# Tracing single changes in a minibinder against a Hyphomicrobiales metal-binding protein

The starting design is a helical minibinder of 92 residues, rich in arginine. Its target is a metal-binding protein from Hyphomicrobiales, possibly just one domain of it. How the two sit together is uncertain, because modelling finds no reliable placement for this design.

Target sequence: MPLITRRAFATQASAAALVALGGVSAAWSLPAAGRPTVTMHKDPSCGCCTGWARHLERAGFTVRSVDSADMIAVKARLGVPEPLQSCHTAEVAGYVVEGHVPVSAIERLLAEAPNATGLAAPGMPIGSPGMEGGPPEVYEVVLFGAGGPRLYGRFRGSAPV

Starting design: QRRRVRRIERLYRQIKRELDKLVRESGDPEKQQTADNFLDYLNAELRYGRDRPRSKRRFLRSSFDLDDPRQRRRVRRIERLYDRFHREVRLL

The two are predicted to dock like this:
């Protein structure tokens, strides 16, 4: 009789310990947005820039918008080649991100940390992040720097193709 | 160039007014974002000089109901205004 009672208490203690730990995981306490701040330079009236920023915020970036009256000067200062230019220019973790670049391309950039100036999605491709409302076109994201532009990925909307 | 800038500003306002009418005719208030995106394309063209005029016309035609004769006529009017806007911007 005493041995069975002690065995039952030990079993109950083990079950209680398992229940106490089962409801919370590292996934449930996901790290706070530890991603670098994105500084977005834009014209004050750019609505699609705000749409792009919203995509980044949903992915856990903090986006700080900086209005500029002279976006040409911003692009020159940040080294964005004219053929690659778009409506807005962002800085993240020492990289330049030009235009409506998908979040997944930015995530890849930060993970690979290449020796480059940044990424560009030239022009304003239909269906790119913040440019929704028509049939999405396929567009290219290029890595640019001292070696000249290189294809980084192809996208339709926000999805790689 | 002052006269050309005034023409560009006038064309922009006309396009905006026609887009507002088109959104109302569509009966879909979510099309306001579509119209605002088109105006952002025009602002980018004016500021950076880099542009895709065929993509902008395709954007209009794909974003509204061209089987509706009222929307079709409005889209075609906006396209004509945009062609003039594009020409004036290129001559800056």

All structures and binding effects described here are computed, and none has been measured. Each variant makes one change to the current lead, meaning the best design so far, which at first is the starting design.

## Variant 1: R24→E

The predicted affinity conferred by R24→E roughly equals that of the current lead. The change reverses a charge on the binder's first helix, but the glutamate finds no consistent partner on the target. The starting design stays in place.

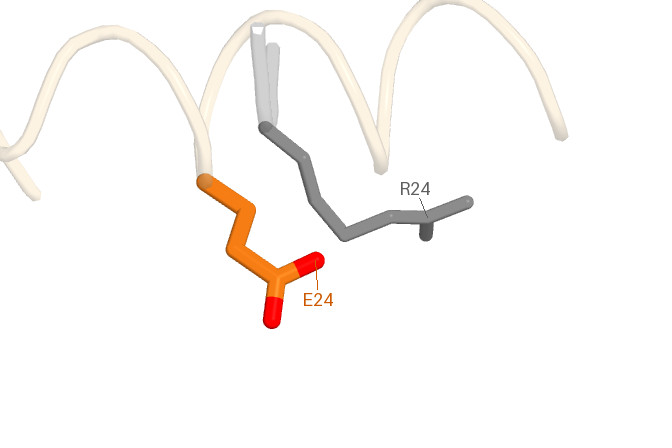
Close-up of R24→E, with the old side chain gray and the new one orange; target residues are blue in the close-ups, though none is near enough to draw here. Only one of the repeated predictions is pictured each time, with dashes for its possible hydrogen bonds; only those that persist from model to model count as bonds in the text.

## Variant 2: S55→A

The S55→A variant is predicted to bind about as well as the current lead. Alanine removes a hydroxyl group from the binder's third helix. Neither version can be placed reliably on the target, so there are no contacts to compare, and serine stays.

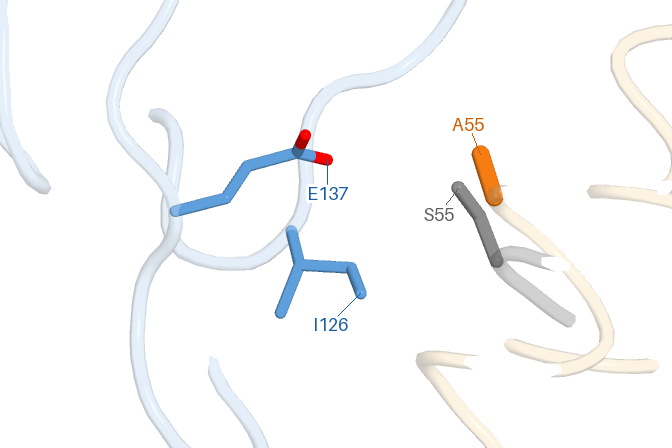
S55→A is shown with target residues I126 and E137.

## Variant 3: S63→N

When S63→N is introduced, the modelled complex is about as tight as before. Asparagine offers a larger polar group further along helix 3, but the binder's position remains unresolved. The change is not kept.

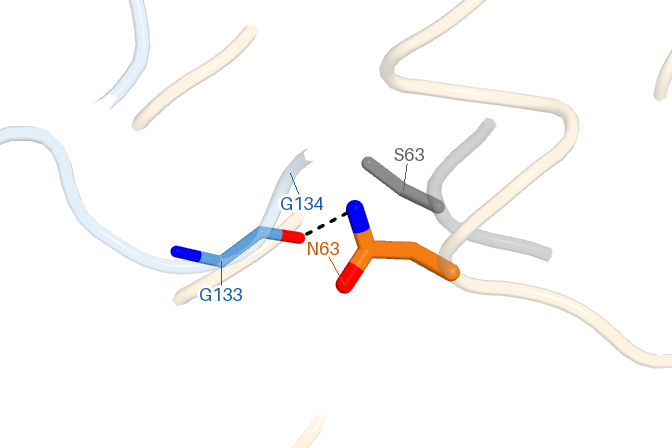
S63→N is shown with target residues G133 and G134.

## Variant 4: F59→M

The binder bearing F59→M is expected to stick to the target better than the current lead. With phenylalanine at this helix 3 position, no contacts could be assigned. With methionine, the binder has a defined placement, and the new side chain rests against target I126.

Both residues are hydrophobic, so a plausible explanation is shape: a flexible chain may fit beside the branched isoleucine more easily than a rigid ring does. This variant becomes the current lead.

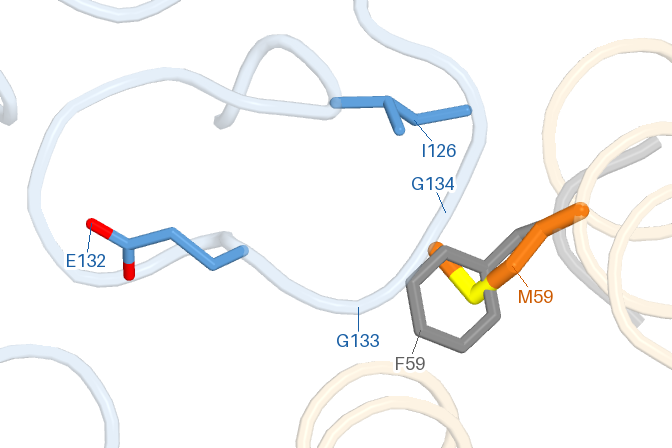
F59→M is shown with target residues I126, E132, G133 and G134.

## Variant 5: N37→W

For N37→W, the prediction is a step back from the current lead. Binder N37, on helix 2, lies against target M131 and hydrogen-bonds to the backbone of target E132. With tryptophan, the binder no longer settles into a reliable position. The large indole probably cannot stand in for a compact amide so close to the target's backbone, and asparagine stays.

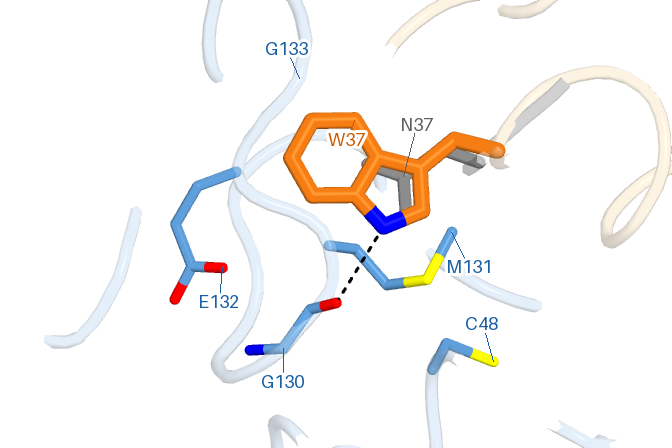
N37→W is shown with target C48 and the target loop from G130 to G133.

## Variant 6: D40→Y

With D40→Y, predicted binding worsens sharply. Binder D40, also on helix 2, touches target C48 and hydrogen-bonds to its backbone, whereas the tyrosine variant has no dependable placement. A short carboxylate is well suited to accepting hydrogen bonds from backbone NH groups, and a long aromatic side chain is unlikely to reproduce that geometry. The change is dropped.

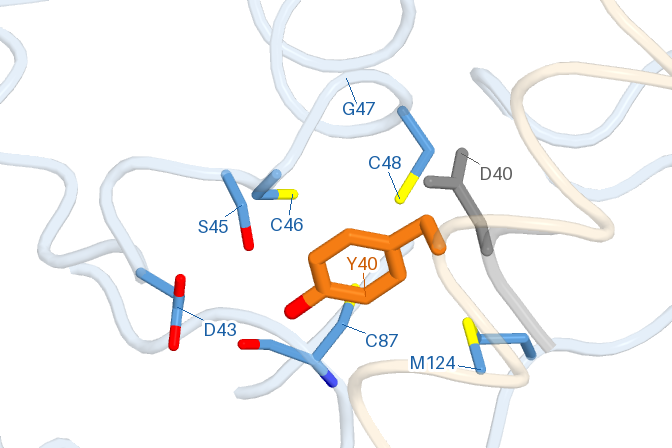
D40→Y is shown with target residues including D43, C46, G47 and C48.

## Variant 7: S62→G

The computed affinity conferred by S62→G far exceeds that of the current lead. Serine on helix 3 sits against target P135, while glycine only grazes it. Two hydrogen bonds to the target backbone also disappear, from binder T34 to target G133 and from binder N37 to target E132.

These losses do not explain the gain. Removing the side chain might ease crowding near the proline, but that is conjecture. The current lead now carries F59→M and S62→G.

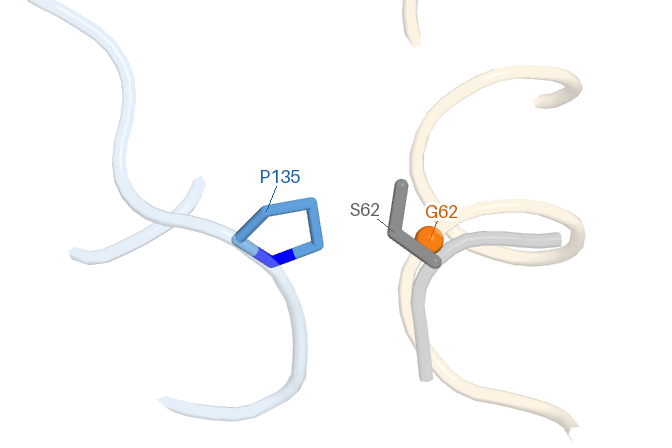
S62→G is shown with target residue P135.

## Variant 8: Y41→H

Set against the current lead, the Y41→H variant is predicted to bind worse. Binder Y41, on helix 2, contacts target M124 and M131 and hydrogen-bonds to the M124 backbone. Histidine keeps both interactions with M124 but no longer reaches M131. Its more polar ring may be a poorer match for this methionine surface, and tyrosine is retained.

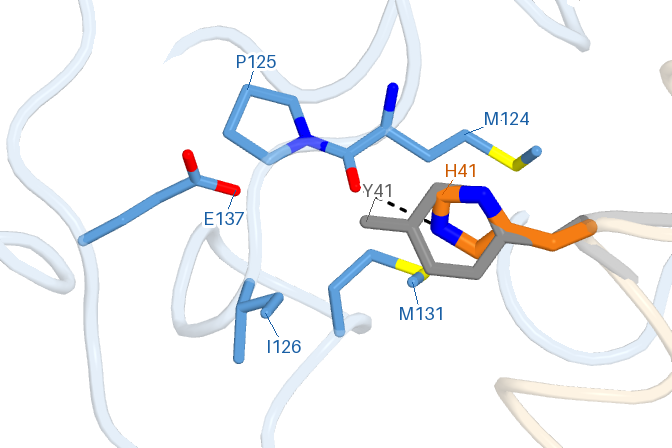
Y41→H is shown with target residues including M124, P125, I126 and M131.

## Variant 9: D40→Y alongside G62

When D40→Y is introduced into the current lead, which now has G62, the modelled complex is far weaker. As before, aspartate contacts target C48 and bonds to its backbone, and tyrosine leaves the binder without a reliable placement. The same result in two backgrounds suggests a local requirement that the gain on helix 3 cannot offset. Aspartate stays.

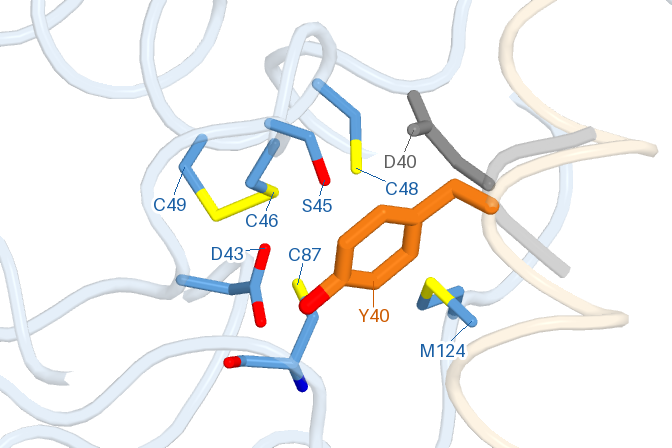
D40→Y is shown with target residues including C46, C48, C49 and C87.

## Variant 10: Y48→T

The binder bearing Y48→T is expected to hold the target less well than the current lead. Binder Y48 extends from helix 2 to target M71, I72 and K75, while threonine makes no lasting contact. A broad ring can cover hydrophobic side chains and the carbon stretch of a lysine, and threonine seems too short to do so. The change is set aside.

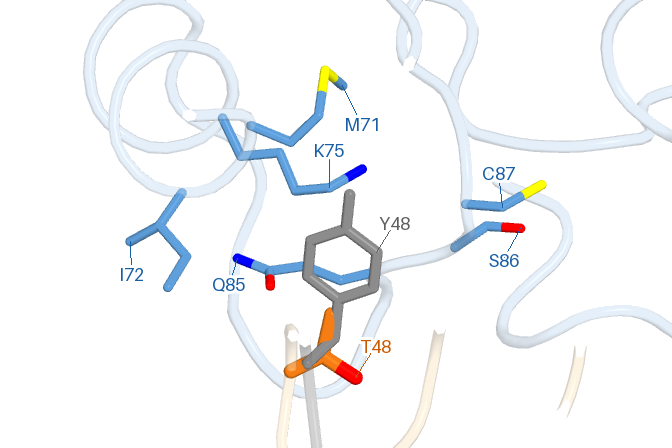
Y48→T is shown with target residues including M71, I72, K75 and C87.

## Variant 11: S55→K

For S55→K, the prediction is essentially no change from the current lead. Serine only brushes target I126 and E137. Lysine lies along I126 and forms a salt bridge with E137, and binder T34 and N37 gain hydrogen bonds to the backbones of target G134 and M131, respectively.

The extra contacts bring no clear benefit, perhaps because immobilizing a lysine and partly removing it from water costs about as much as they return. Serine stays.

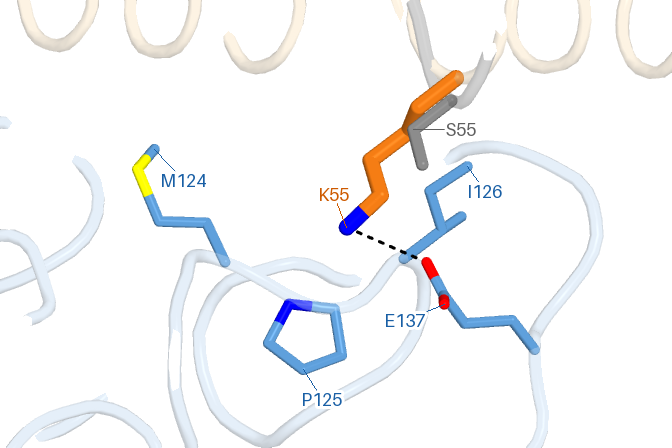
S55→K is shown with target residues M124, P125, I126 and E137.

## Variant 12: R50→I

With R50→I, predicted binding improves greatly. Binder R50, in the loop between helices 2 and 3, leans on target Q85 and hydrogen-bonds to the backbones of target E82, P83 and Q85. Isoleucine gives these up and nestles against target S86.

The effects spread along helix 2. Binder Q33 now touches and hydrogen-bonds to target E132, binder T34 regains its bond to the backbone of target G133, and binder Y48 loses contact with target I72. A compact, uncharged residue in the loop may let the whole helix seat more favorably. R50→I joins F59→M and S62→G in the current lead.

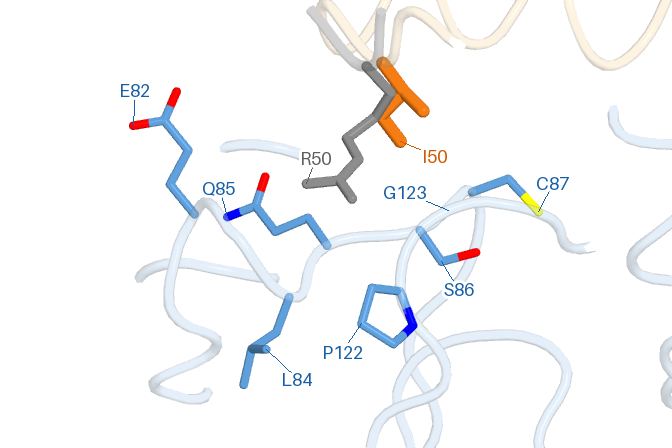
R50→I is shown with target residues including E82, Q85, S86 and C87.

## Variant 13: I50→K

The predicted affinity conferred by I50→K falls far below that of the current lead. Lysine trades the contact with target S86 for a hydrogen bond to the backbone of target E82. Binder Q33 loses its bond to target E132, binder N37 loses one to the backbone of target G130, and binder S55 comes away from target I126.

Lysine and arginine both reach for the same stretch of backbone, and both fare much worse than isoleucine. This supports the idea that a long, positive side chain here disturbs the fit elsewhere. Isoleucine is kept.

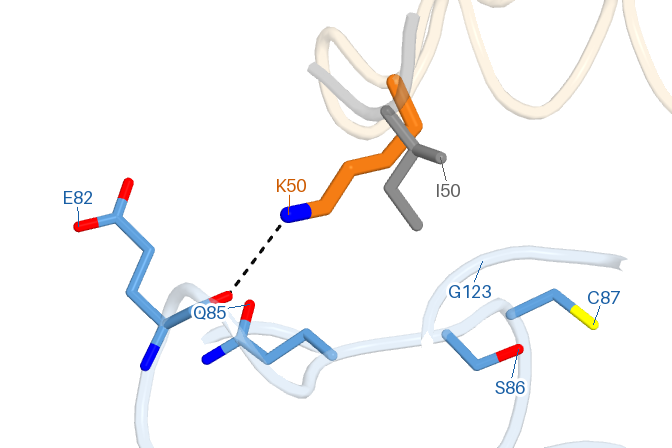
I50→K is shown with target residues E82, Q85, S86, C87 and G123.

## Variant 14: Y41→V

Compared with the current lead, the Y41→V variant has about equivalent computed binding. Valine still touches target M124, but lacks tyrosine's backbone hydrogen bond and its contact with target M131. Binder Y48 gains a hydrogen bond to target D43 and contact with target I72, while binder Q33, T34 and N37 each lose a hydrogen bond to the target.

Histidine kept the bond to the target M124 backbone and did worse, so nonpolar character may matter more here than that bond. With no clear gain, tyrosine stays.

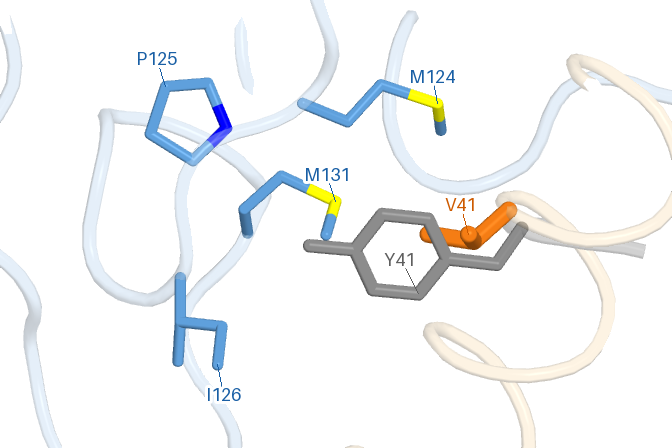
Y41→V is shown with target residues M124, P125, I126 and M131.

## Variant 15: Y41→I

When Y41→I is introduced, the predicted strength of the complex is much the same. Isoleucine contacts both target M124 and M131, as tyrosine does, but its side chain cannot hydrogen-bond. Elsewhere, binder Y48 picks up target I72, and binder R58 loses touch with target I126. Hydrophobic contact again appears sufficient at this position, and the current lead is unchanged.

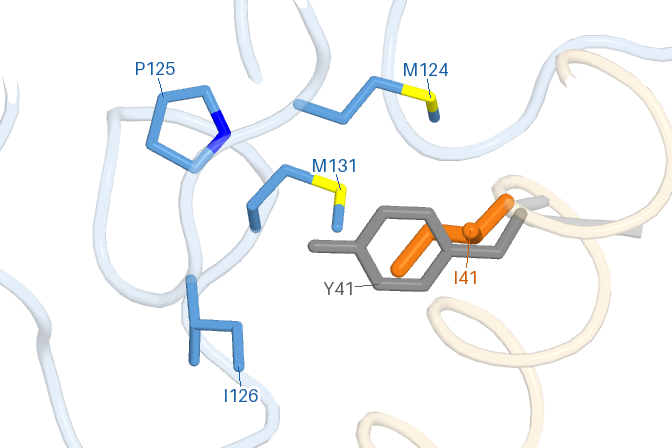
Y41→I is shown with target residues M124, P125, I126 and M131.

## Variant 16: N37→F

The binder bearing N37→F is expected to stick far less well than the current lead. Asparagine rests on target M131 and, in this background, hydrogen-bonds to the backbones of target G130 and G133. Phenylalanine spreads over target C48 and G130 through G133 but makes neither bond. Binder Q33 also loses its hold on target E132, and binder M59 parts from target G133.

The ring probably covers polar backbone groups without satisfying them, so wider contact does not help. It is not carried forward.

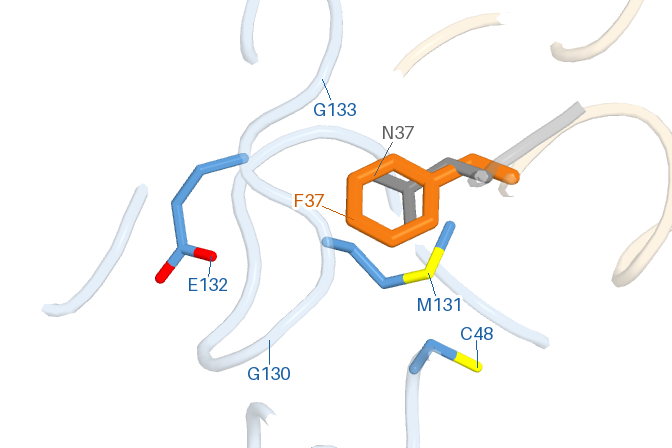
N37→F is shown with target C48 and the target loop from G130 to G133.

## Variant 17: N37→L

For N37→L, the prediction is weaker binding than the current lead. Leucine contacts target C48, M131 and E132 but lacks asparagine's hydrogen bonds. Binder Q33 exchanges its earlier contacts with target E132 and G133 for a bond to the E132 backbone, and binder S63 gains one to the backbone of target G133.

Leucine is close to asparagine in size, so bulk alone is unlikely to explain the results at this position. Tryptophan, phenylalanine and leucine all remove the amide, which is the likelier common cause. Asparagine stays.

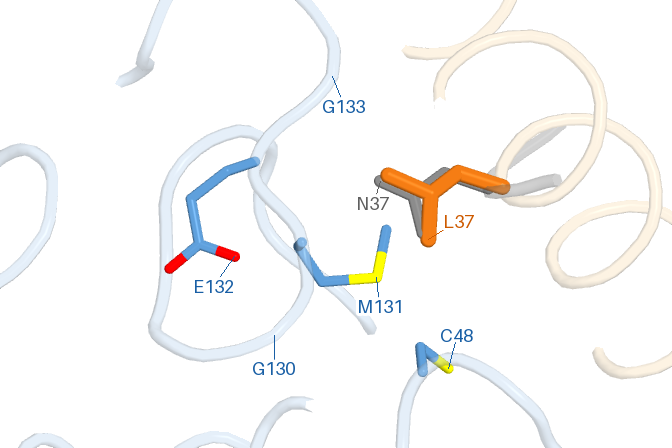
N37→L is shown with target C48 and the target loop from G130 to G133.

## The final design

The best design overall is variant 12, which combines F59→M, S62→G and R50→I. It is predicted to bind far better than the starting design, and its interface is modelled with confidence.

Final sequence: QRRRVRRIERLYRQIKRELDKLVRESGDPEKQQTADNFLDYLNAELRYGIDRPRSKRRMLRGSFDLDDPRQRRRVRRIERLYDRFHREVRLL

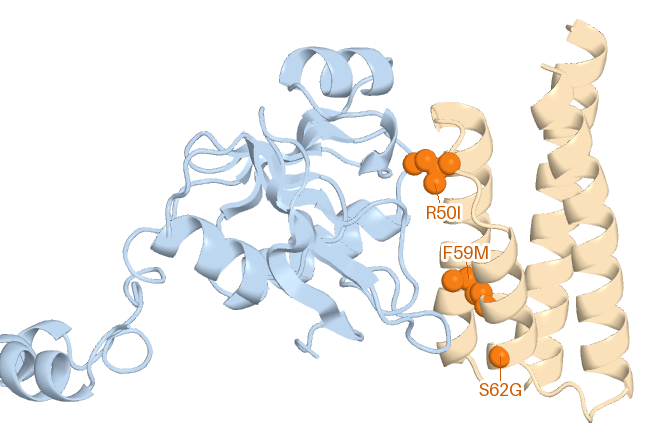
The whole final complex is shown with the target pale blue, the binder pale orange and the side chains that differ from the start as orange spheres.

## What this target wants from a binder

The predictions favor short polar side chains where helix 2 meets the target's backbone. Binder N37 bonds to target G130 and G133, and binder D40 to target G47 and C48. Every aromatic or hydrophobic replacement tried at these positions weakens predicted binding. Binder Q33 and T34 add hydrogen bonds to target E132 and G133, and binder R47 forms a salt bridge with target D43, though no variant tests these three directly.

Against the target's methionines, the predictions favor hydrophobic surface. Binder position 41, facing target M124, does about equally well with tyrosine, valine or isoleucine, and worse with histidine. Binder position 48, which finally rests on target M71 and C87, seems to need more reach than threonine offers.

In the binder's loop, position 50 favors isoleucine beside target S86 over arginine or lysine. On helix 3, position 59 favors methionine over phenylalanine against target I126, and position 62 favors glycine over serine near target P135. Binder R52 and R58 also bond to the target's backbone but are untested, while the changes tried at positions 24, 55 and 63 make little difference.

Overall, the predictions argue against displacing the binder's N37 or D40, placing a long positive side chain at its position 50, or choosing a residue simply because it adds contacts.